# Design review: a minibinder for an oxidoreductase dimerisation domain

The target was a pyridine nucleotide-disulphide oxidoreductase dimerisation domain-containing protein.

Target sequence: MEYSDVSTTVFTPLEYGCVGYSEEAAVKKFGRENLKIFASEFTPLFWNFANRKGTCYAKLIVKKEDDVVIGFHYLGPDAAEVTQGFGVVIKLKAKKSDLDNVVGIHPSVAEEIVQMSTWK

Starting binder sequence: SPIVTVEKDGNVVTIDDYGNILKRIDKNGNDITNEPQPDYSKLRKYSKKFRKKLKKLKSPKLRKILMILYRIYIRFYMKYILPLENQ

Co-folded model of the target and the binder:
């Protein structure tokens, strides 16, 4: 929604999506010491070939007590689809360990997609 | 269940759980499934590995999470990565 240049061939829309708790709301509710905040900044591989500089961003908010993912934030391409998928992950009360377990199972695709998922 | 996604050129592509292209429709609505296609061999290799891993997961929850991640990967691959590999 910001001033992202969606008309350039080097950059698809930079979109924001979120579901669940924001970091601020989670800290207020549970206390920072009771959370794990996973955040990563990354440049998607295709931006490098398209002469695009910039940063995508992803954040997972996890409760330490039960390892459940309670918040997801993403700034990058196709945020609606990515956020919808992680919305289901949150509705399933997925644990961070569930995500790690599933990621560790699919191998070489992670090399191309993991750059999008290295926001851990 | 089939995944519907979009290629860089605006073509709508339907892909099965095995990475096979079931249908390709151009931006004008024409069925171009049988016209020359990009090289989808890496997609098929990933889908085969995905199906193998899915069969080993006994937890319905983990299987569903894996399916969600797979769909996200396929959409990004088709839209952003595949065009770069053809350059």
């Amino acid at each position: 929604m910001e001033y992202s240049d969606v008309s350039t061939t080097v950059f698809t829309p930079l979109e924001y999506g979120c579901v669940g708790y924001s970091e601020e709301a989670a800290v207020k509710k549970f206390g920072r010491e009771n959370l794990k905040i996973f955040a990563s900044e990354f440049t998607p591989l295709f931006w490098n070939f398209a002469n695009r500089k910039g940063t995508c961003y992803a954040k997972l908010i996890v409760k330490k007590e039960d390892d459940v993912v309670i918040g997801f934030h993403y700034l990058g391409p196709d945020a609606a689809e990515v956020t919808q998928g992680f919305g289901v992950v949150i509705k399933l009360k997925a644990k961070k360990s569930d995500l790690d377990n599933v990621v560790g199972i699919h191998p070489s695709v992670a090399e191309e997609i993991v750059q999008m998922s290295t926001w851990k | 269940s089939p995944i519907v996604t979009v290629e860089k050129d605006g073509n709508v592509v339907t892909i099965d759980d095995y990475g096979n292209i079931l249908k390709r429709i151009d931006k004008n609505g024409n069925d171009i499934t049988n016209e020359p296609q990009p090289d989808y061999s890496k997609l098929r290799k990933y889908s085969k590995k995905f199906r193998k891993k899915l069969k080993k997961l006994k937890s319905p929850k983990l299987r569903k999470i894996l399916m969600i991640l797979y769909r996200i990967y396929i959409r990004f691959y088709m839209k952003y990565i595949l065009p770069l590999e053809n350059q």

All structures and binding outcomes here were predicted by computer, not measured.

## 1. K53R

Binder K53, in the first helix, only grazed target G104 and I105. The predicted effect of K53R on target engagement was negligible, so the starting design remained the current lead. Arginine touched target V102 and hydrogen-bonded to the V102 and V103 backbone, perhaps gaining too little to offset immobilising a flexible side chain.

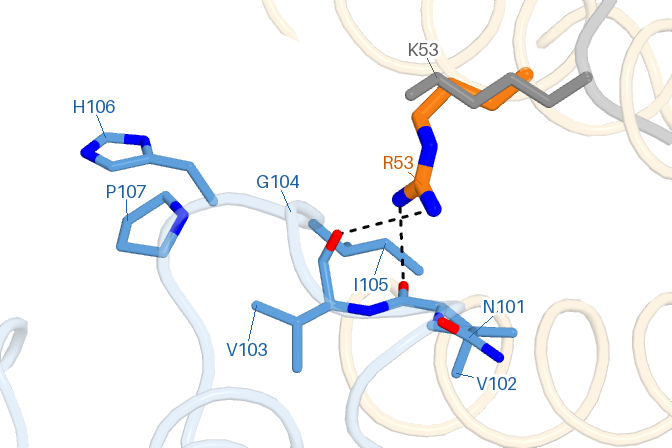
K53R, with the old side chain gray, the new one orange, and target N101 through P107 blue. In every panel, a dashed line is a polar contact in that particular model; a bond that most other predictions lack is treated as absent in the text.

## 2. K79M

Binder K79, in the second helix, formed a salt bridge with target D78. With K79M in place, the candidate was predicted to match the current lead, which stayed. Methionine found no steady contact, and binder Y80 lost its hydrogen bond to target D78. Binder R75 took over the salt bridge, possibly compensating.

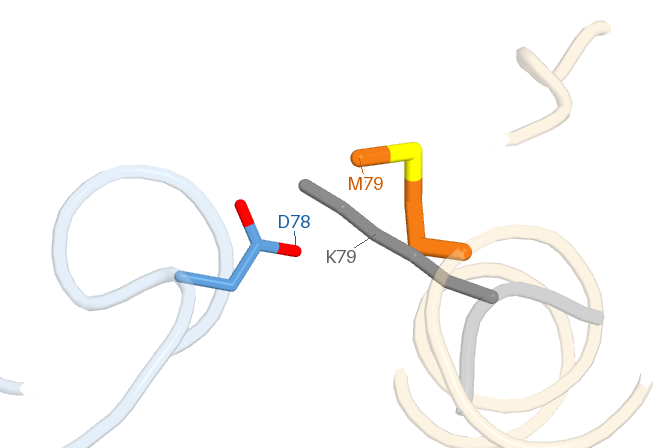
K79M beside target D78.

## 3. I65A and Y77W

In the binder's second helix, I65 rested against target V102, while Y77 had no steady target partner. Modelling I65A with Y77W suggested far poorer binding, and both were dropped. No reliable bound arrangement emerged. Alanine may have left a hydrophobic cavity, but neither replacement was tested alone.

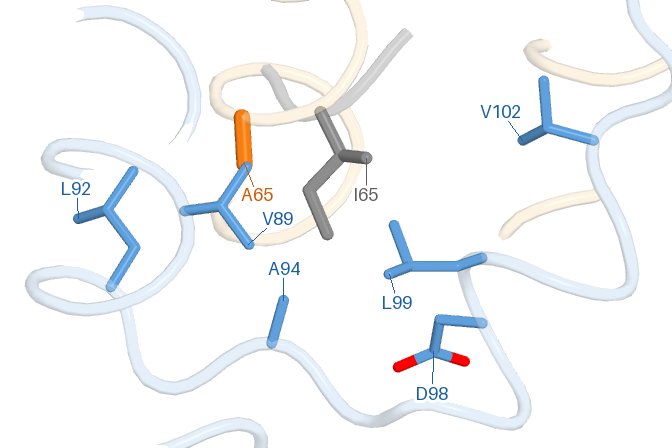
I65A among target V89, A94, L99 and V102.

## 4. Y73F and F76S

Binder Y73 had no lasting target contact, whereas F76, a turn further along, met target P77, D78 and V82. Swapping in Y73F and F76S gave a weaker predicted binder, which was set aside. Its placement was uncertain. Losing the ring at 76 is a plausible cause, though Y73F may have contributed.

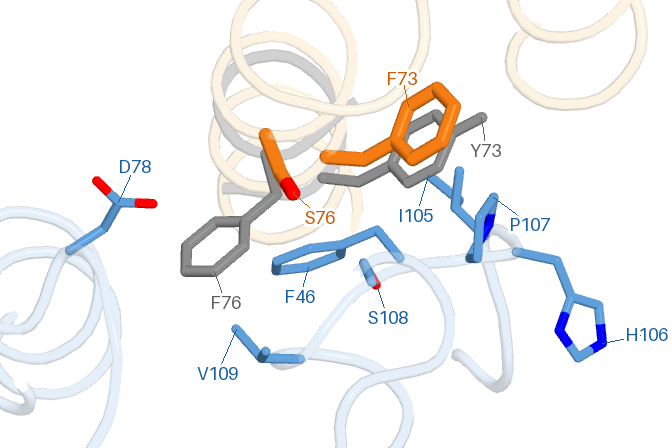
Y73F and F76S near target F46, D78 and I105 through V109.

## 5. I65P

This candidate changed only binder I65, the neighbour of target V102. For I65P, predicted binding was far lower, so isoleucine stayed. The complex could not be modelled confidently. Proline probably disturbed the helix as well as removing hydrophobic bulk.

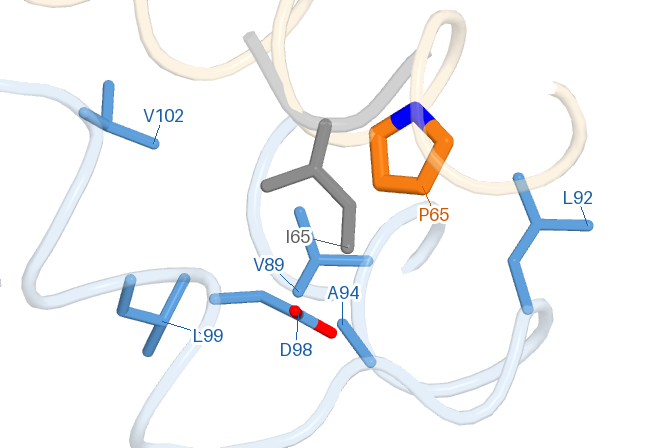
I65P among target V89, A94, L99 and V102.

## 6. K61R

Early in the second helix, binder K61 hydrogen-bonded to the target's K93 backbone, touched its A94 and paired with its D98. K61R reduced predicted engagement relative to the current lead and was dropped. No dependable placement resulted, but arginine's broader charged group may have fitted this site less well.

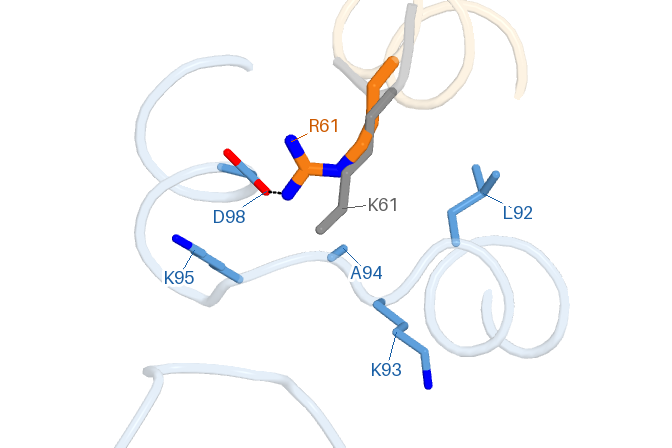
K61R near target L92 through K95 and D98.

## 7. L62Q

Binder L62, in the second helix, lay against target D98 and V102. With L62Q in place, the candidate was predicted to outbind the current lead and succeeded it. Glutamine kept both contacts, reached target N101 and hydrogen-bonded to D98. A polar amide probably suited this acidic neighbour better than leucine did. Binder I65 also gained target A94 and L99, and binder L57 reached target V102.

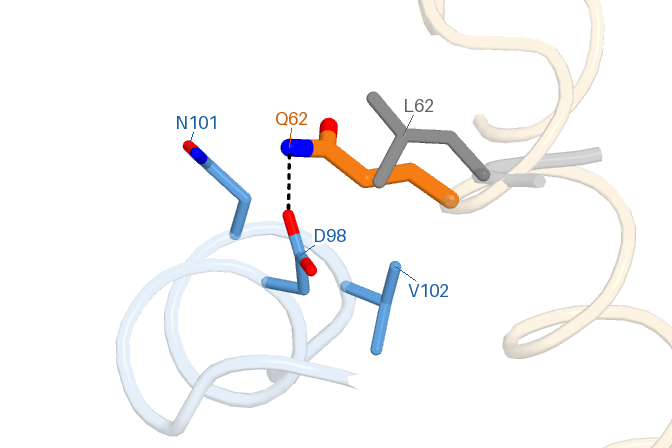
L62Q beside target D98, N101 and V102.

## 8. K79R

Binder K79 still paired with target D78. Modelling K79R suggested essentially unchanged binding, so lysine stayed. Arginine preserved the salt bridge, and either positive group apparently served.

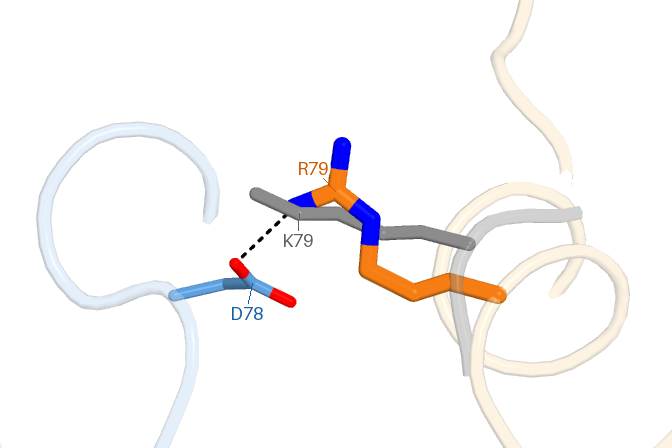
K79R beside target D78.

## 9. L69F and Y73H

Midway along the current lead's second helix, L69 touched target F86 and V114, and Y73 touched target H106 and S108. Swapping in L69F and Y73H gave a stronger predicted binder, and both were carried forward.

Binder F69 added target V102 and A110, plausibly filling a hydrophobic pocket more fully, while H73 kept only target S108. Binder I65 regained target V102, although binder Y46 and L57 lost contacts and K61 lost its salt bridge. Neither replacement could be credited alone.

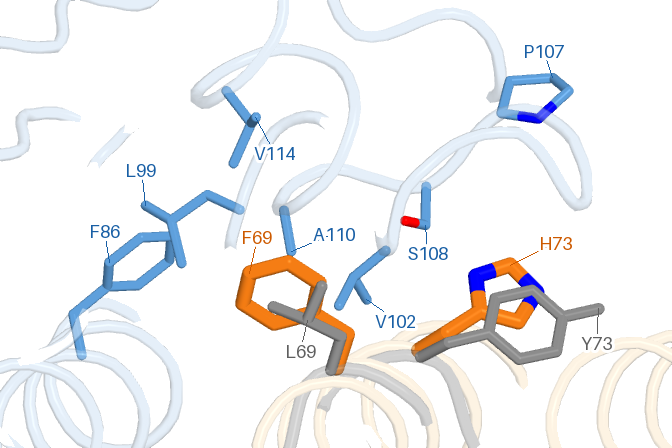
L69F and Y73H among target F86, V102, S108, A110 and V114.

## 10. K61W

Binder K61 now only brushed target L92, K93, A94 and D98. For K61W, predicted binding was far lower, and the current lead stood. No trustworthy arrangement emerged. Lysine's faint contacts did not explain so large a loss, although tryptophan may have been too bulky.

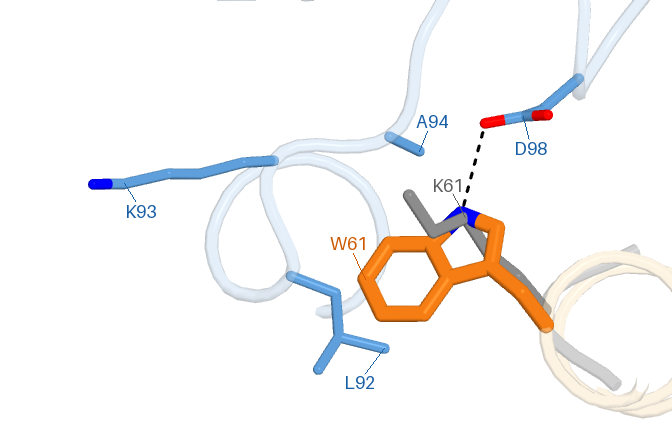
K61W near target L92, K93, A94 and D98.

## 11. K79R

Binder K79 had kept its salt bridge to target D78 after F69 and H73 arrived. K79R again left predicted engagement comparable to the current lead and was not adopted. The bridge persisted, probably explaining the tie, and binder K61 gained a hydrogen bond to the target's L92 backbone.

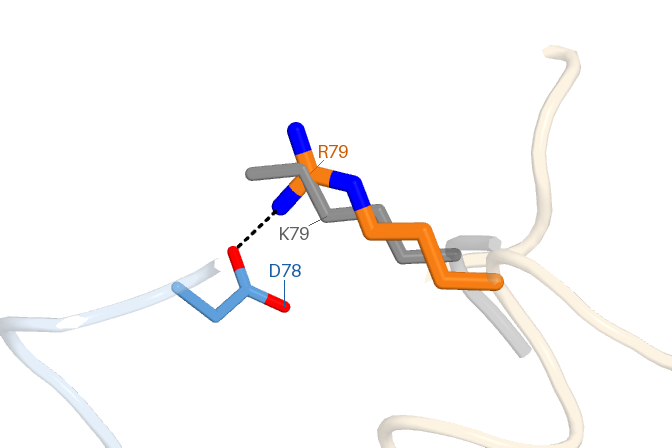
K79R beside target D78.

## 12. F50P and L57W

Binder F50, in the first helix, leaned on target I105, while binder loop residue L57 skimmed target N101 and V102. With F50P and L57W in place, the candidate was predicted to fall far short of the current lead and was discarded. Its position on the target was unresolved. Helix disruption by proline, crowding by tryptophan or both could have been responsible.

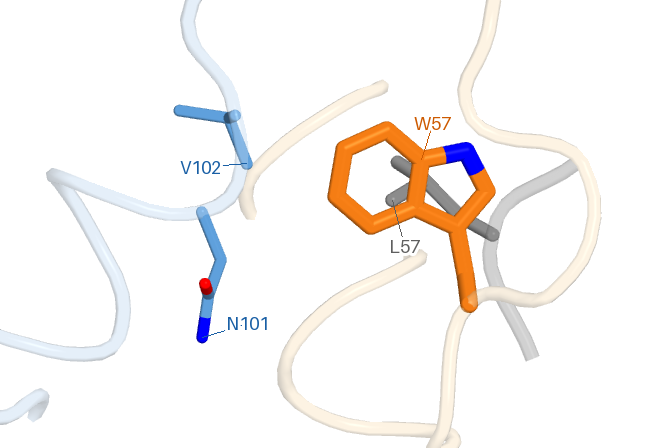
L57W near target N101 and V102.

## 13. Y46V

Binder Y46, in the first helix, contacted target I105. Modelling Y46V suggested about the same binding, so tyrosine stayed. Valine scarcely reached target I105 and H106, and small shifts elsewhere included a hydrogen bond from binder Y80 to target D78. The ring seemed dispensable.

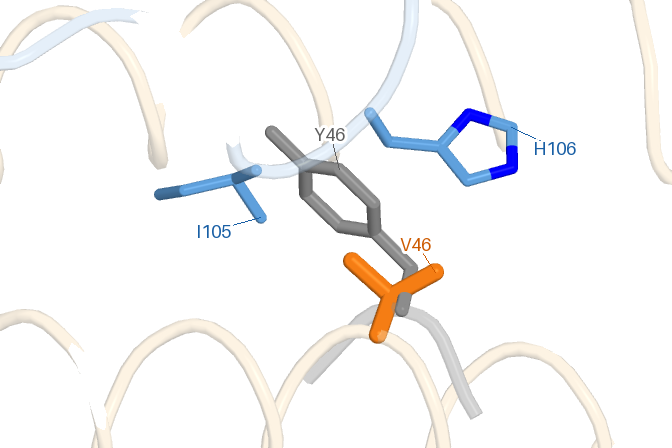
Y46V near target I105 and H106.

## 14. I65L

Binder I65 nestled against target L99 and V102. Swapping in I65L gave a much weaker predicted binder, which was rejected. Leucine touched target V89, A94, D98 and V102 but left L99. Binder F69 shifted from target A110 toward V89 and L99, and binder I68 lost target V89. Leucine's different branching probably upset the surrounding fit.

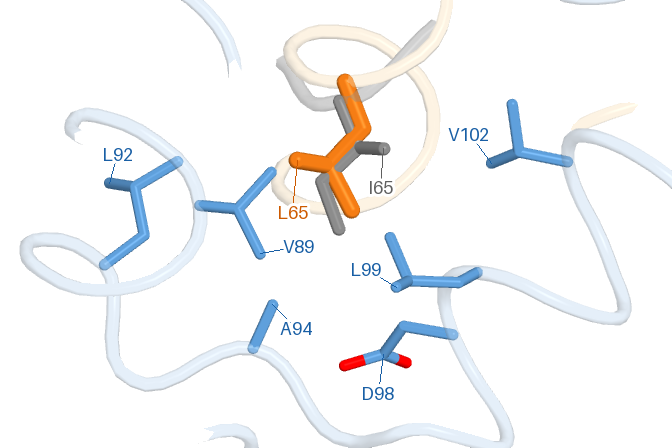
I65L among target V89, A94, D98, L99 and V102.

## 15. L66I and I68L

In the binder's second helix, L66 contacted target V102 and I105, and I68 covered target G85, V88 and V89. For L66I with I68L, predicted binding was far lower, and neither was kept. Binder I66 retained both partners, but L68 held only target V88, and binder Y46 and K53 lost target I105. Poorer fit at 68 is plausible, but was not isolated.

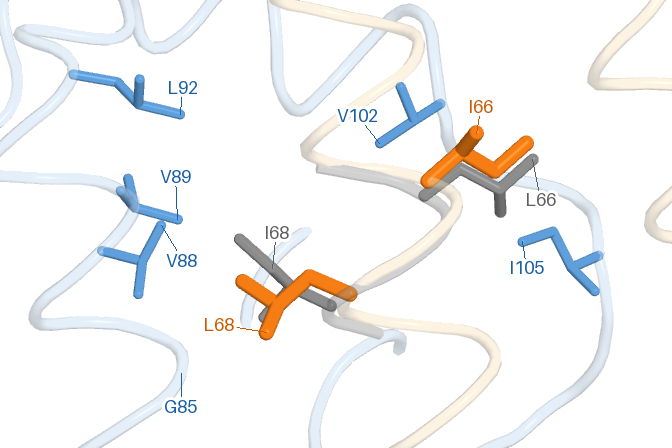
L66I and I68L near target G85, V88, V89, V102 and I105.

## 16. L66F

This candidate changed only binder L66, which sat against target V102 and I105. L66F reduced predicted engagement, so leucine stayed. Phenylalanine kept both partners, but binder I65 lost target L99 and V102, suggesting that the larger ring displaced its neighbour.

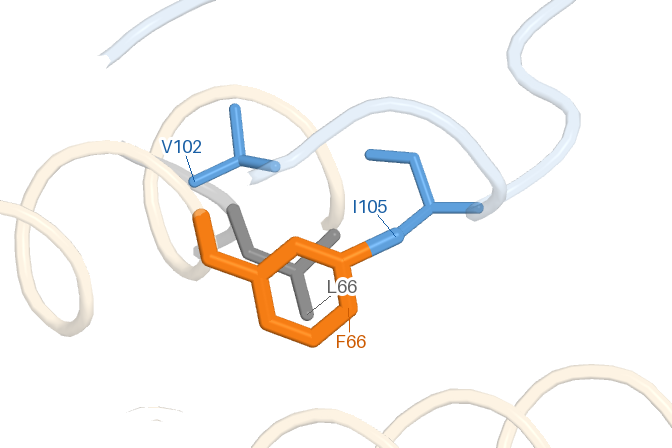
L66F beside target V102 and I105.

## 17. R75F

Binder R75, in the second helix, lay against target E81 and formed a salt bridge with it. With R75F in place, the candidate was predicted to outbind the current lead and replaced it.

Phenylalanine rested on target D78 and E81. Binder K61 gained contact with target L92, including a backbone hydrogen bond, and binder H73 reached target I105, while binder Y46, K53 and I72 lost contacts. Salt bridges compete with water, so a ring covering the carbon portions of these acidic residues may have been worth more.

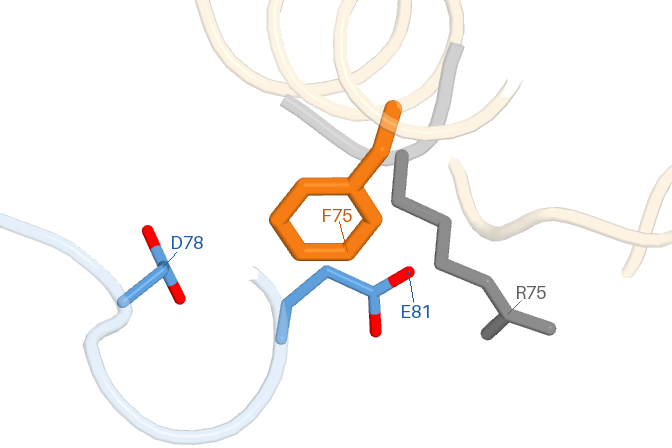
R75F beside target D78 and E81.

## What the predictions favor

The best design carried L62Q, L69F, Y73H and R75F, and was predicted to bind far better than the start, with a confidently modelled interface.

Final binder sequence: SPIVTVEKDGNVVTIDDYGNILKRIDKNGNDITNEPQPDYSKLRKYSKKFRKKLKKLKSPKQRKILMIFYRIHIFFYMKYILPLENQ

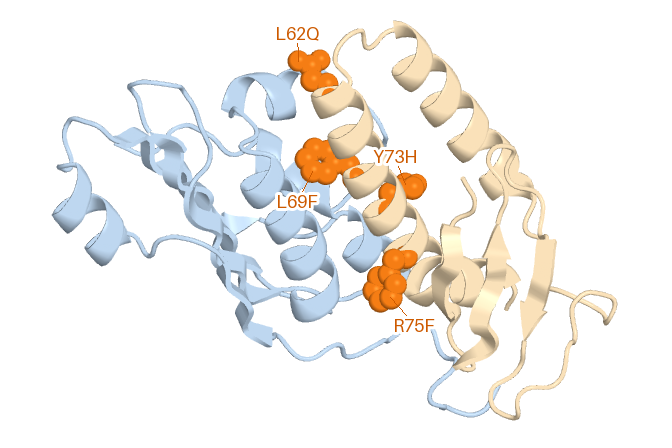
The final complex, with the target pale blue, the binder pale orange and the changed side chains as orange spheres.

The predictions favor an interface carried by the binder's second helix. Its hydrophobic centre has I65 against target A94, L99 and V102, L66 against target V102, and I68 against target G85, V88 and V89. Binder F69, facing target F86, A110 and V114, was favored together with H73, which finally hydrogen-bonded to the target's P107 backbone.

Around that centre, they favor lysine at binder position 61 for the target's L92 and K93 backbone, an amide at 62 for target D98 and N101, and phenylalanine at 75. Binder F76, Y80, I81 and L84 covered the patch around target F46 and F49, though none was varied alone. Binder positions 46, 53 and 79 tolerated the replacements tried, without gain.

The predictions argue against larger side chains at binder positions 61 and 66, and against reshaping I65, even to leucine. Helical prolines and the pairs Y73F with F76S and L66I with I68L were also disfavored.